# Antibody mutations at the surface of a phosphoesterase

The target is a phosphoesterase, or possibly one domain of it. The site addressed by the antibody Fv consists mostly of strands, where hydrophobic side chains mix with lysines and glutamates, and it extends into neighboring loops.

Target sequence: MKKILLISDTHGYLDPRLMPHITWADEVWHAGDIGKESVLDAIEALKPVRAVWGNIDSGEMRRRLKEELRFDCEGMDVWMTHIGGYPGRYDRRIVERLKKDPPGMFICGHSHILKVIYDKNLQLLHVNPGAAGKHGIHHVITAIRMEIDQGKVKELSIVEWPRKNISGSDPSNEPTPRLSGSPEGQE

Starting antibody: VH: EVQLVQSGAEVKKPGESLKISCKGSGNTITVAFIGWVRQMPGKGLEWMGMIDLLEGETRYSPSFQGQVTISADKSITTAYLQWSSLKASDTAMYYCAKFPIPRIEAKGRPWGQGTLVTVSS VL: DIVMTQTPLSSPVTLGQPASISCRSSQSLLDSDGENQLSWLQQRPGQPPRLLIYKASNRESGVPDRFSGSGAGTDFTLKISRVEAEDVGVYYCMQERYLPYTFGGGTKVEIK

Folding the sequences together gives this model.
Amino acid sequence: MKKILLISDTHGYLDPRLMPHITWADEVWHAGDIGKESVLDAIEALKPVRAVWGNIDSGEMRRRLKEELRFDCEGMDVWMTHIGGYPGRYDRRIVERLKKDPPGMFICGHSHILKVIYDKNLQLLHVNPGAAGKHGIHHVITAIRMEIDQGKVKELSIVEWPRKNISGSDPSNEPTPRLSGSPEGQE
Amino acid sequence: EVQLVQSGAEVKKPGESLKISCKGSGNTITVAFIGWVRQMPGKGLEWMGMIDLLEGETRYSPSFQGQVTISADKSITTAYLQWSSLKASDTAMYYCAKFPIPRIEAKGRPWGQGTLVTVSS
Amino acid sequence: DIVMTQTPLSSPVTLGQPASISCRSSQSLLDSDGENQLSWLQQRPGQPPRLLIYKASNRESGVPDRFSGSGAGTDFTLKISRVEAEDVGVYYCMQERYLPYTFGGGTKVEIK
């Protein structure tokens, strides 16, 4: 069993409120738009990292990382890329490859919108952790915690903070809880 | 760790509207469905439908489609079951429960304590 | 809709003796991942339902090991190895393979 912290769209800022969740995790996965190598370096100093580059990442970051990662995690086939779309509107770069060889889990970032959706047609779990940085127009900072074992997600939890609490003076570091998933049954 | 707490018992007359609630508690909410189950007096269990609090997608049993509305307020981790016009045959105990999502197991499958709805003239 | 048939309807049992409850579905509950989407619930008198067994044979956390589930496809069994006074109540199977989810009619376990 592995504990995963999934983040995206840090845009050059590693929020200190993520530290308890990095400590909790066995690995950190970053779905792109990292922004600065110092963000990636700080996480790698603490935990193993799997990361892809995003549309804002510099040429130096793009030489260090790949656009896509496809890997096994505790029996789960994972495909991660920054711009991949979502069920019913997958990116043109990806859609035919997803149909031909679907993973168990398809991870994207880019939209800054947290999503956890089961795609019944491809039988895959689509995950977007939302934005973990302070850049953009979104009012919340989000991340996803996952427990993966035996090719299955044993638990998936959402971690959320208001963007205005970036100073770390908040009397509570507890995220606002959420629930998610597709109501579709299996075939 | 996670609990489901339902709103209190209701005594209503036929034709009245009603909205009952199911609130998740805890520091972090696991991703799952919140579903509603009816138990008429002295009878078994009937699944009415469920909702994904994050994505807002609902599913209804055909027996309850158009009879009730399932909704949520994700900001307070609360699911709702609503009637626009109650009937005496709606008299029952109503439970909420956590249901798993395909590919996401539900760690802990809590049930709410139940909400007794009595509809009589 | 998937019909779930439980037998027996009532199971009076002497304390310390075993009980066995059968559940049959009108269609296979085996999914494409090889999991049987069948749960067992306990409802003690005046209480909400409680999950005992999920995916046919997996015991939920905090459930005593005297409860065990078995079966596959269309035929499933819940066993209580030694019935205790606290086991009195109604037991339901529930299928979670196809929407709408459906329950068996229930089996009342009571002490003789």

None of these antibodies has been made or assayed, so all structures and outcomes are computed. Numbering runs sequentially along each chain and follows no antibody scheme. Each mutant is built on, and compared with, the best design so far, called the template.

## Heavy-chain N27->Y and K107->E

What happens when CDR-H1 gains a tyrosine and a CDR-H3 charge is reversed?

The mutant ranks far lower. In the template, heavy-chain N27 only grazes target P177, while K107 forms a salt bridge with target E147 and rests against E155. The mutant cannot be placed reliably, but repulsion between its new glutamate and those target acids is a plausible cause.

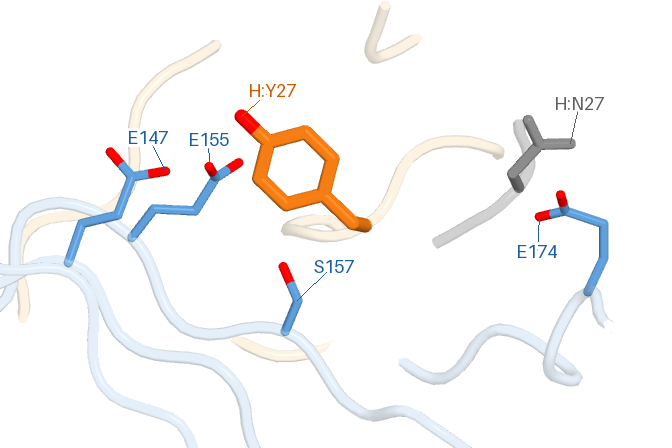
Heavy-chain N27->Y is overlaid on the template's pose, with the old side chain gray, the new one orange and target E147, E155, S157 and E174 blue. These views use one predicted model apiece and draw its polar contacts as dashes; the text goes by what most predictions agree on, which may be fewer bonds.

## Heavy-chain L53->M and E55->Y

How does CDR-H2 respond to methionine and tyrosine?

The pair is predicted to be strongly deleterious. Heavy-chain L53 has no stable target contact, whereas E55 pairs with target K115, hydrogen-bonds to the V116 backbone and lies against I117. Replacing the glutamate seems the likelier problem, though there is no dependable model of the mutant complex to confirm it.

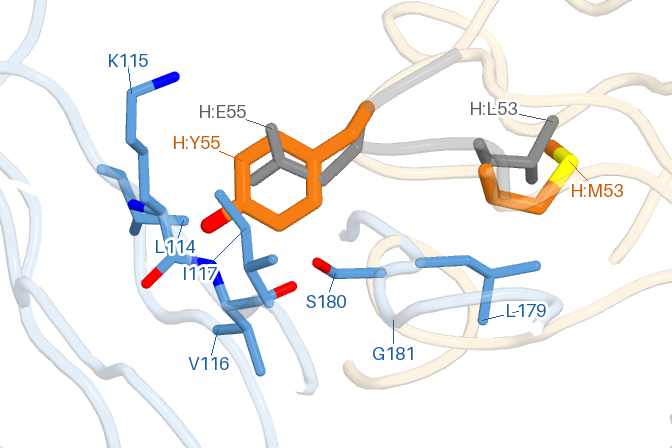
Heavy-chain L53->M and E55->Y are overlaid on the template's pose, with target residues including K115, V116 and I117.

## Heavy-chain R103->G and light-chain E35->W

What follows when two charged residues become glycine and tryptophan?

This mutant ranks higher and becomes the template. Heavy-chain R103 lies against target Y118 and hydrogen-bonds to the Q123 backbone; glycine merely brushes Y118, L125 and V153. Light-chain E35 trades its salt bridge with target K152 for a faint tryptophan contact. The antibody shifts, and heavy-chain E55 loses its salt bridge and hydrogen bond. These losses do not explain the gain, although glycine may let CDR-H3 settle with less strain.

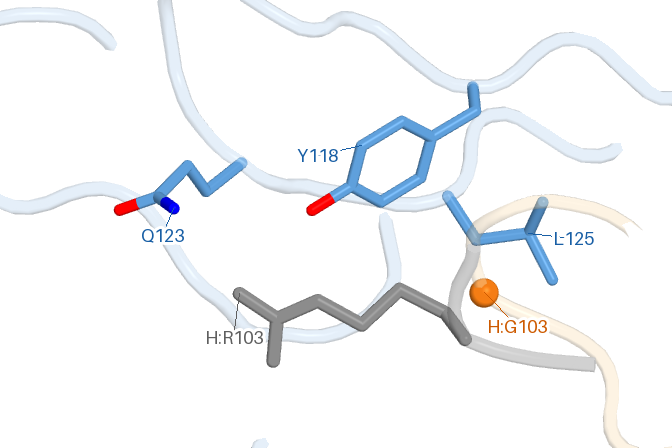
Heavy-chain R103->G is shown with target Y118, Q123 and L125.

## Heavy-chain I29->L and G103->E

How does glutamate fare in place of that glycine, alongside a leucine in CDR-H1?

The combination is predicted to weaken binding. Heavy-chain L29 keeps the backbone hydrogen bond to target I158 and adds packing there. Heavy-chain E103 reaches target Y118 and forms a salt bridge with K152. Light-chain D33 also pairs with that lysine, and heavy-chain E55 recovers its polar contacts. A richer set of contacts can therefore accompany a lower rank.

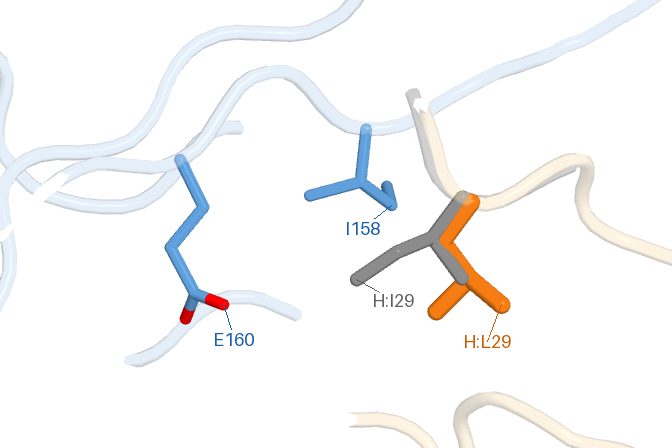
Heavy-chain I29->L appears with target I158 and E160.

## Heavy-chain P102->L and I104->W

What do larger hydrophobic residues do in CDR-H3?

They are predicted to weaken binding greatly. In the template, heavy-chain P102 meets target Y118, and heavy-chain I104 nestles among target L125, V153, E155 and L156. Tryptophan may be too bulky for that space, but the mutant's binding geometry is uncertain, and the proline changes too.

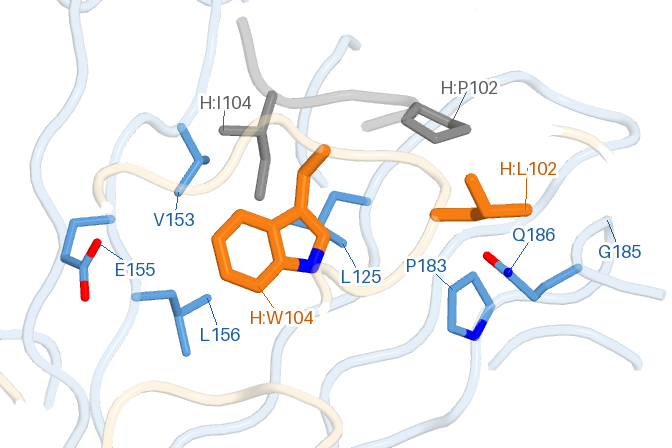
Heavy-chain P102->L and I104->W are drawn with target residues including L125, V153, E155 and L156.

## Heavy-chain G103->A and light-chain D33->K

What comes of adding a methyl group in CDR-H3 and reversing a charge in CDR-L1?

The mutant ranks lower. Heavy-chain A103 contacts target Y118 and L125 more fully than glycine does, and heavy-chain E55 regains its polar contacts. Light-chain D33 lightly touches target K152, whereas the lysine replacing it grazes Q123. A positive charge may be unwelcome near K152, or CDR-H3 may need glycine's flexibility.

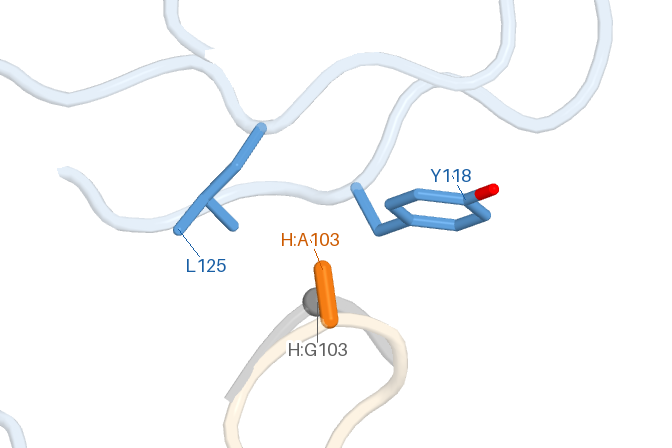
Heavy-chain G103->A is shown beside target Y118 and L125.

## Heavy-chain T30->H and P102->M

How do histidine and methionine compare with the smaller residues they replace?

The change is predicted to be neutral, and the template stays. Heavy-chain T30 rests on target E155; histidine adds a hydrogen bond to it and reaches S157. Heavy-chain M102 keeps proline's contact with target Y118 and extends to K120. The pose shifts and light-chain W35 settles against target K152, all without net benefit.

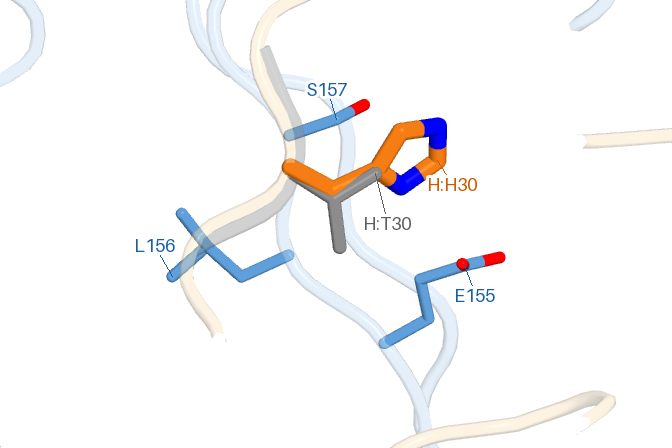
Heavy-chain T30->H appears with target E155, L156 and S157.

## Heavy-chain E55->R and E105->D

What if one glutamate becomes basic and another is shortened?

The mutant ranks about level with the template and is not carried forward. Heavy-chain E55 only skims target V116 and I117 here, while arginine hydrogen-bonds to the V116 backbone. Heavy-chain D105 loses glutamate's packing against target K152 but retains the backbone hydrogen bond to V153 and the salt bridge with K154, which may be why it is tolerated.

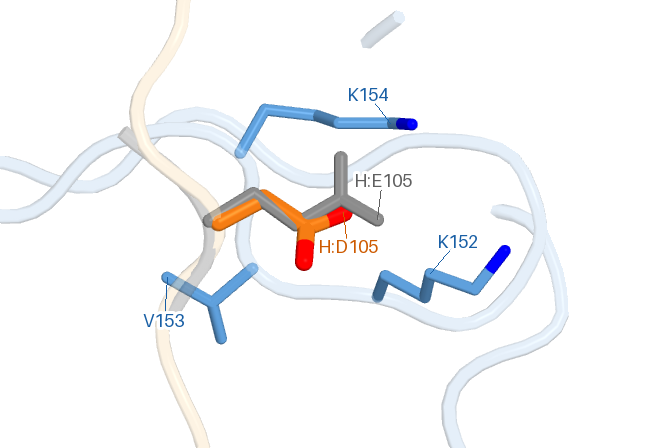
Heavy-chain E105->D is drawn with target K152, V153 and K154.

## Heavy-chain P102->H and E105->I

How does CDR-H3 fare with histidine for proline and isoleucine for glutamate?

It gives a mutant that ranks far lower. No trustworthy pose emerges, so the fate of heavy-chain P102's contact with target Y118 is unknown. Isoleucine cannot reproduce the salt bridge from heavy-chain E105 to target K154, which suggests that the acid matters, though histidine may share the blame.

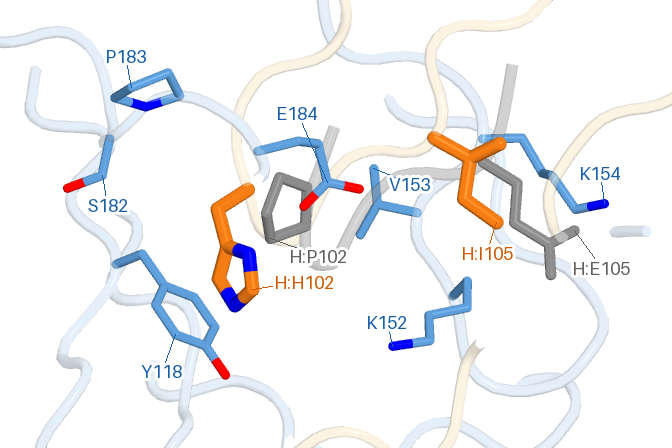
Heavy-chain P102->H and E105->I are shown with target residues including Y118, K152, V153 and K154.

## Heavy-chain I29->T and V31->W

What results from placing threonine and tryptophan in CDR-H1?

The pair is predicted to be highly deleterious. Heavy-chain positions 29 and 31 keep their backbone hydrogen bonds to target I158 and L156, respectively. Tryptophan adds target V116 to valine's contacts with L156 and I158, and heavy-chain T30 gains a hydrogen bond to target E155. The contacts leave the drop unexplained; crowding by tryptophan and the polarity of the new threonine are both candidates.

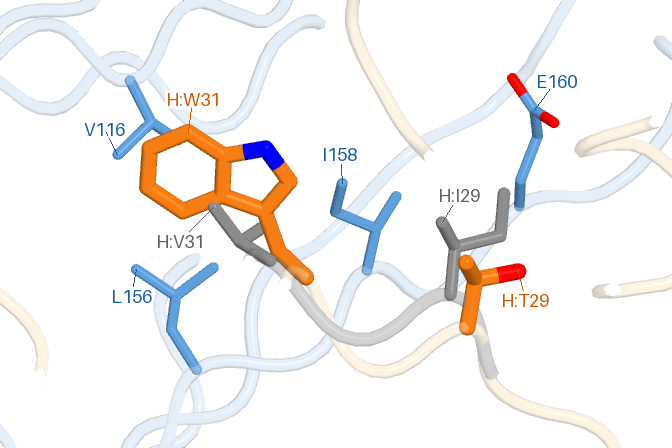
Heavy-chain I29->T and V31->W appear with target V116, L156, I158 and E160.

## Heavy-chain I29->F and light-chain S32->D

What is the effect of a phenylalanine in CDR-H1 and an extra acid in CDR-L1?

Together they are predicted to strengthen binding, and both enter the template. Heavy-chain F29 preserves the backbone hydrogen bond to target I158 and adds packing against I158 and L179. Light-chain D32, like serine, scarcely meets target Q123. Heavy-chain E55 regains its hydrogen bond to target V116, and light-chain K55 no longer sits near the like-charged target K152. The ring's hydrophobic contacts may help, but their effect is not isolated.

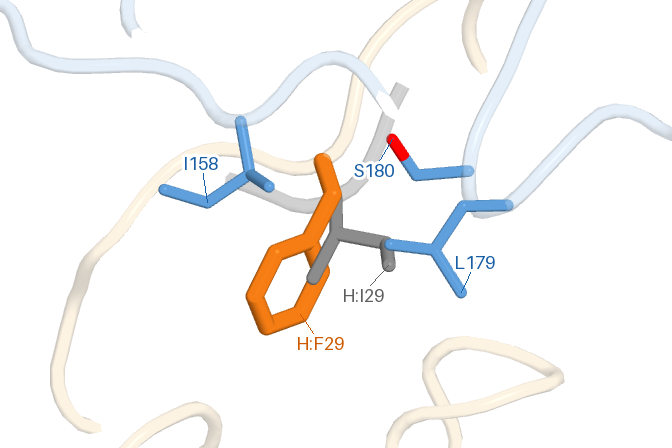
Heavy-chain I29->F is shown with target I158, L179 and S180, with the earlier antibody overlaid on the new pose.

## Heavy-chain P102->I and I104->M

Does exchanging nonpolar residues in CDR-H3 make a difference?

This mutant ranks far lower. Heavy-chain I102 still meets target Y118. Heavy-chain M104 keeps isoleucine's contacts with target L125, V153 and L156 but loses E155. So small a difference hardly explains the result; perhaps flexible methionine holds the loop less firmly than isoleucine.

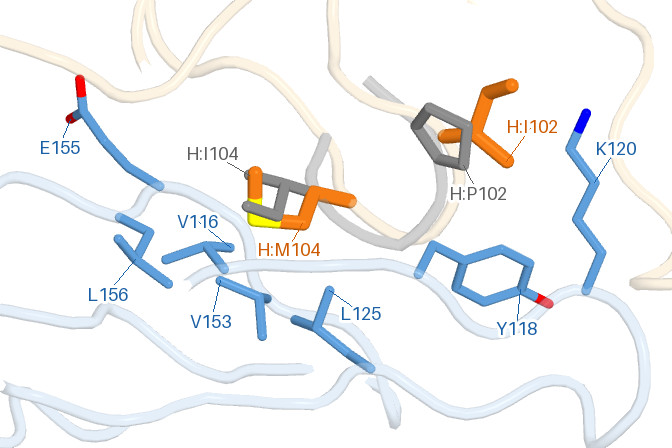
Heavy-chain P102->I and I104->M are drawn with target residues including Y118, L125, V153 and L156.

## Heavy-chain F29->L and P102->M

What happens when leucine replaces the ring and methionine replaces the proline?

The pair is predicted to be neutral, leaving the template unchanged. Heavy-chain L29 loses target L179 but keeps both its backbone hydrogen bond and its packing with I158. Heavy-chain M102 again spans target Y118 and K120. An aromatic ring thus appears optional at heavy-chain position 29, unless methionine is offsetting its loss.

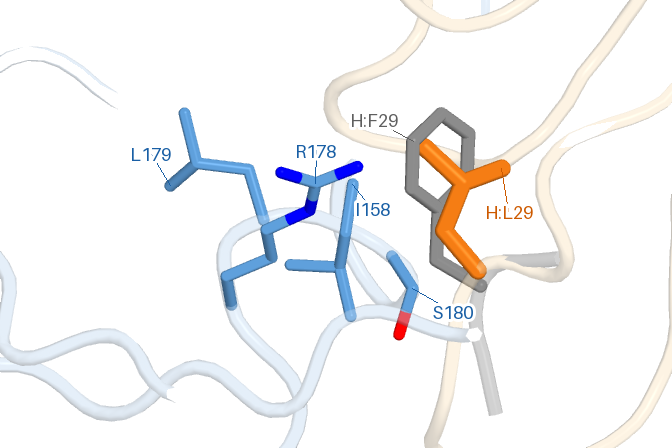
Heavy-chain F29->L appears with target I158, R178, L179 and S180.

## Heavy-chain N27->L and I104->L

How does leucine perform at both positions?

Binding is predicted to weaken sharply. In this template, heavy-chain N27 touches target G181 and shares a backbone hydrogen bond with it, while leucine makes no lasting contact. Heavy-chain L104 retains target L125, V153 and L156 but loses E155, as methionine does. Either the lost loop contact or the altered side-chain branching in CDR-H3 could be responsible.

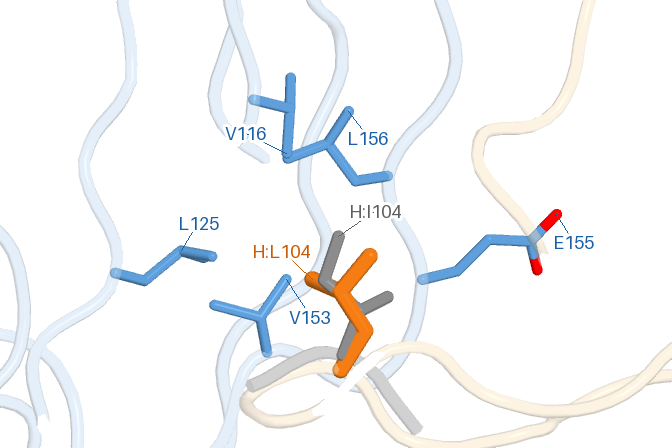
Heavy-chain I104->L is shown with target V116, L125, V153, E155 and L156.

## Heavy-chain A106->L and light-chain W35->E

What follows from enlarging a CDR-H3 alanine while restoring the light-chain glutamate?

The mutations are predicted to be beneficial, and this mutant becomes the template. Heavy-chain L106, like alanine, only brushes target K154. Light-chain W35 lies against target K152 in the outgoing template, whereas glutamate makes marginal contact. These contacts offer little explanation, though an acid may suit the nearby target lysines even without a salt bridge.

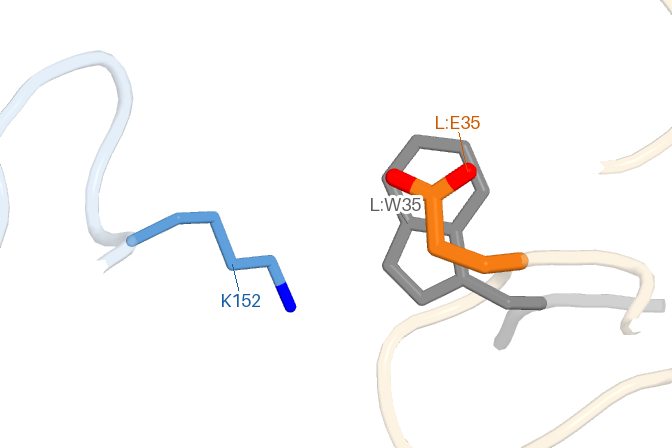
Light-chain W35->E is drawn beside target K152.

## Heavy-chain N27->V and I104->V

How does valine perform at these two positions?

The mutant ranks about the same, so the template is retained. Either residue at heavy-chain position 27 just skims target T176 and P177. Heavy-chain V104 loses target V153 but keeps L125 and L156. Valine and isoleucine both branch at the beta carbon, unlike leucine, methionine and tryptophan, so that shape may be what this position needs.

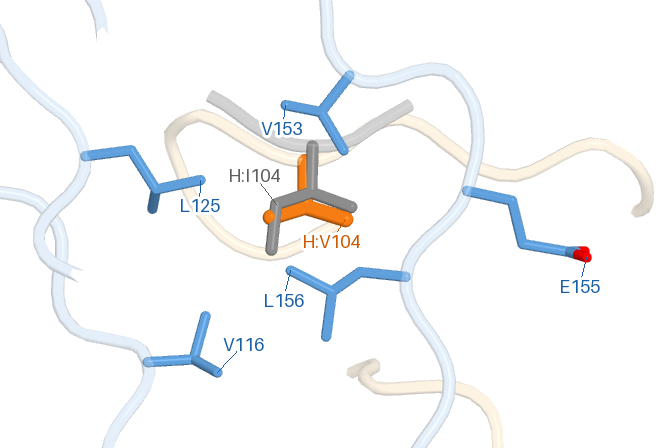
Heavy-chain I104->V appears with target V116, L125, V153, E155 and L156.

## Heavy-chain F29->E and T30->L

What if the CDR-H1 ring becomes an acid and its neighbor becomes hydrophobic?

The mutant ranks lower and is set aside. Heavy-chain F29 packs and forms a backbone hydrogen bond with target I158; glutamate has no persistent contact, and heavy-chain L30 moves from target E155 to I158. In the shifted pose, heavy-chain V31 loses its backbone hydrogen bond to target L156. New salt bridges to target K115 and E155 apparently fail to compensate for the disrupted backbone pairing.

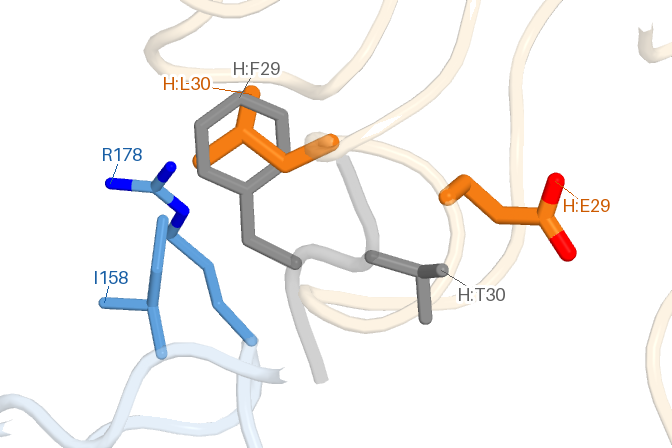
Heavy-chain F29->E and T30->L are shown with target I158 and R178, with the template overlaid on the new pose.

## The resulting design and its interface

The best design overall is the mutant made by heavy-chain A106->L and light-chain W35->E. It ranks far higher than the start and has a confidently predicted interface. Its net mutations are heavy-chain I29->F, R103->G and A106->L, plus light-chain S32->D.

Final antibody: VH: EVQLVQSGAEVKKPGESLKISCKGSGNTFTVAFIGWVRQMPGKGLEWMGMIDLLEGETRYSPSFQGQVTISADKSITTAYLQWSSLKASDTAMYYCAKFPIPGIELKGRPWGQGTLVTVSS VL: DIVMTQTPLSSPVTLGQPASISCRSSQSLLDDDGENQLSWLQQRPGQPPRLLIYKASNRESGVPDRFSGSGAGTDFTLKISRVEAEDVGVYYCMQERYLPYTFGGGTKVEIK

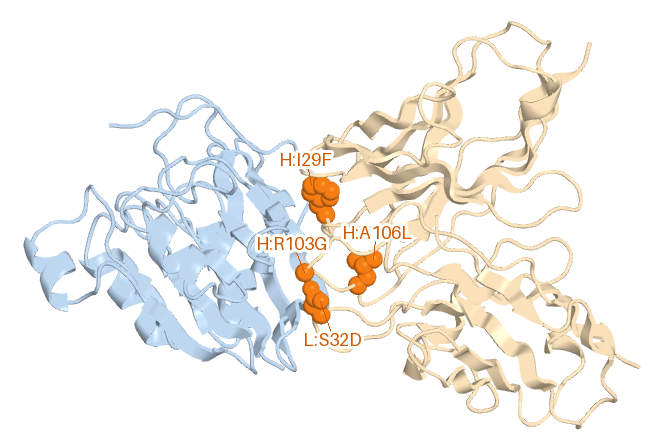
The whole final complex shows the target in pale blue, the antibody in pale orange and side chains that differ from the start as orange spheres.

The predictions favor a binder that pairs its backbone with the target's strand: heavy-chain F29 with target I158, heavy-chain V31 with target L156, and heavy-chain E105 with target V153. Heavy-chain L54 covers target L114 and V116, while heavy-chain I104 sits among target L125, V153 and L156.

Because the mutations come in pairs, side-chain preferences remain inferences. On the heavy chain, the predictions favor phenylalanine or leucine at 29, valine at 31, proline or methionine at 102, glycine at 103, and isoleucine or valine at 104. They also favor complementary charges: an acid at heavy-chain 105 for target K154, heavy-chain K107 for target E147, and light-chain D33 for target K152.

They argue against polar residues at heavy-chain 29, tryptophan at 31, tyrosine at 55, and leucine, methionine or tryptophan at 104, as well as against removing or reversing those complementary charges. On this surface, preserving backbone pairing and side-chain shape appears to matter more than adding contacts.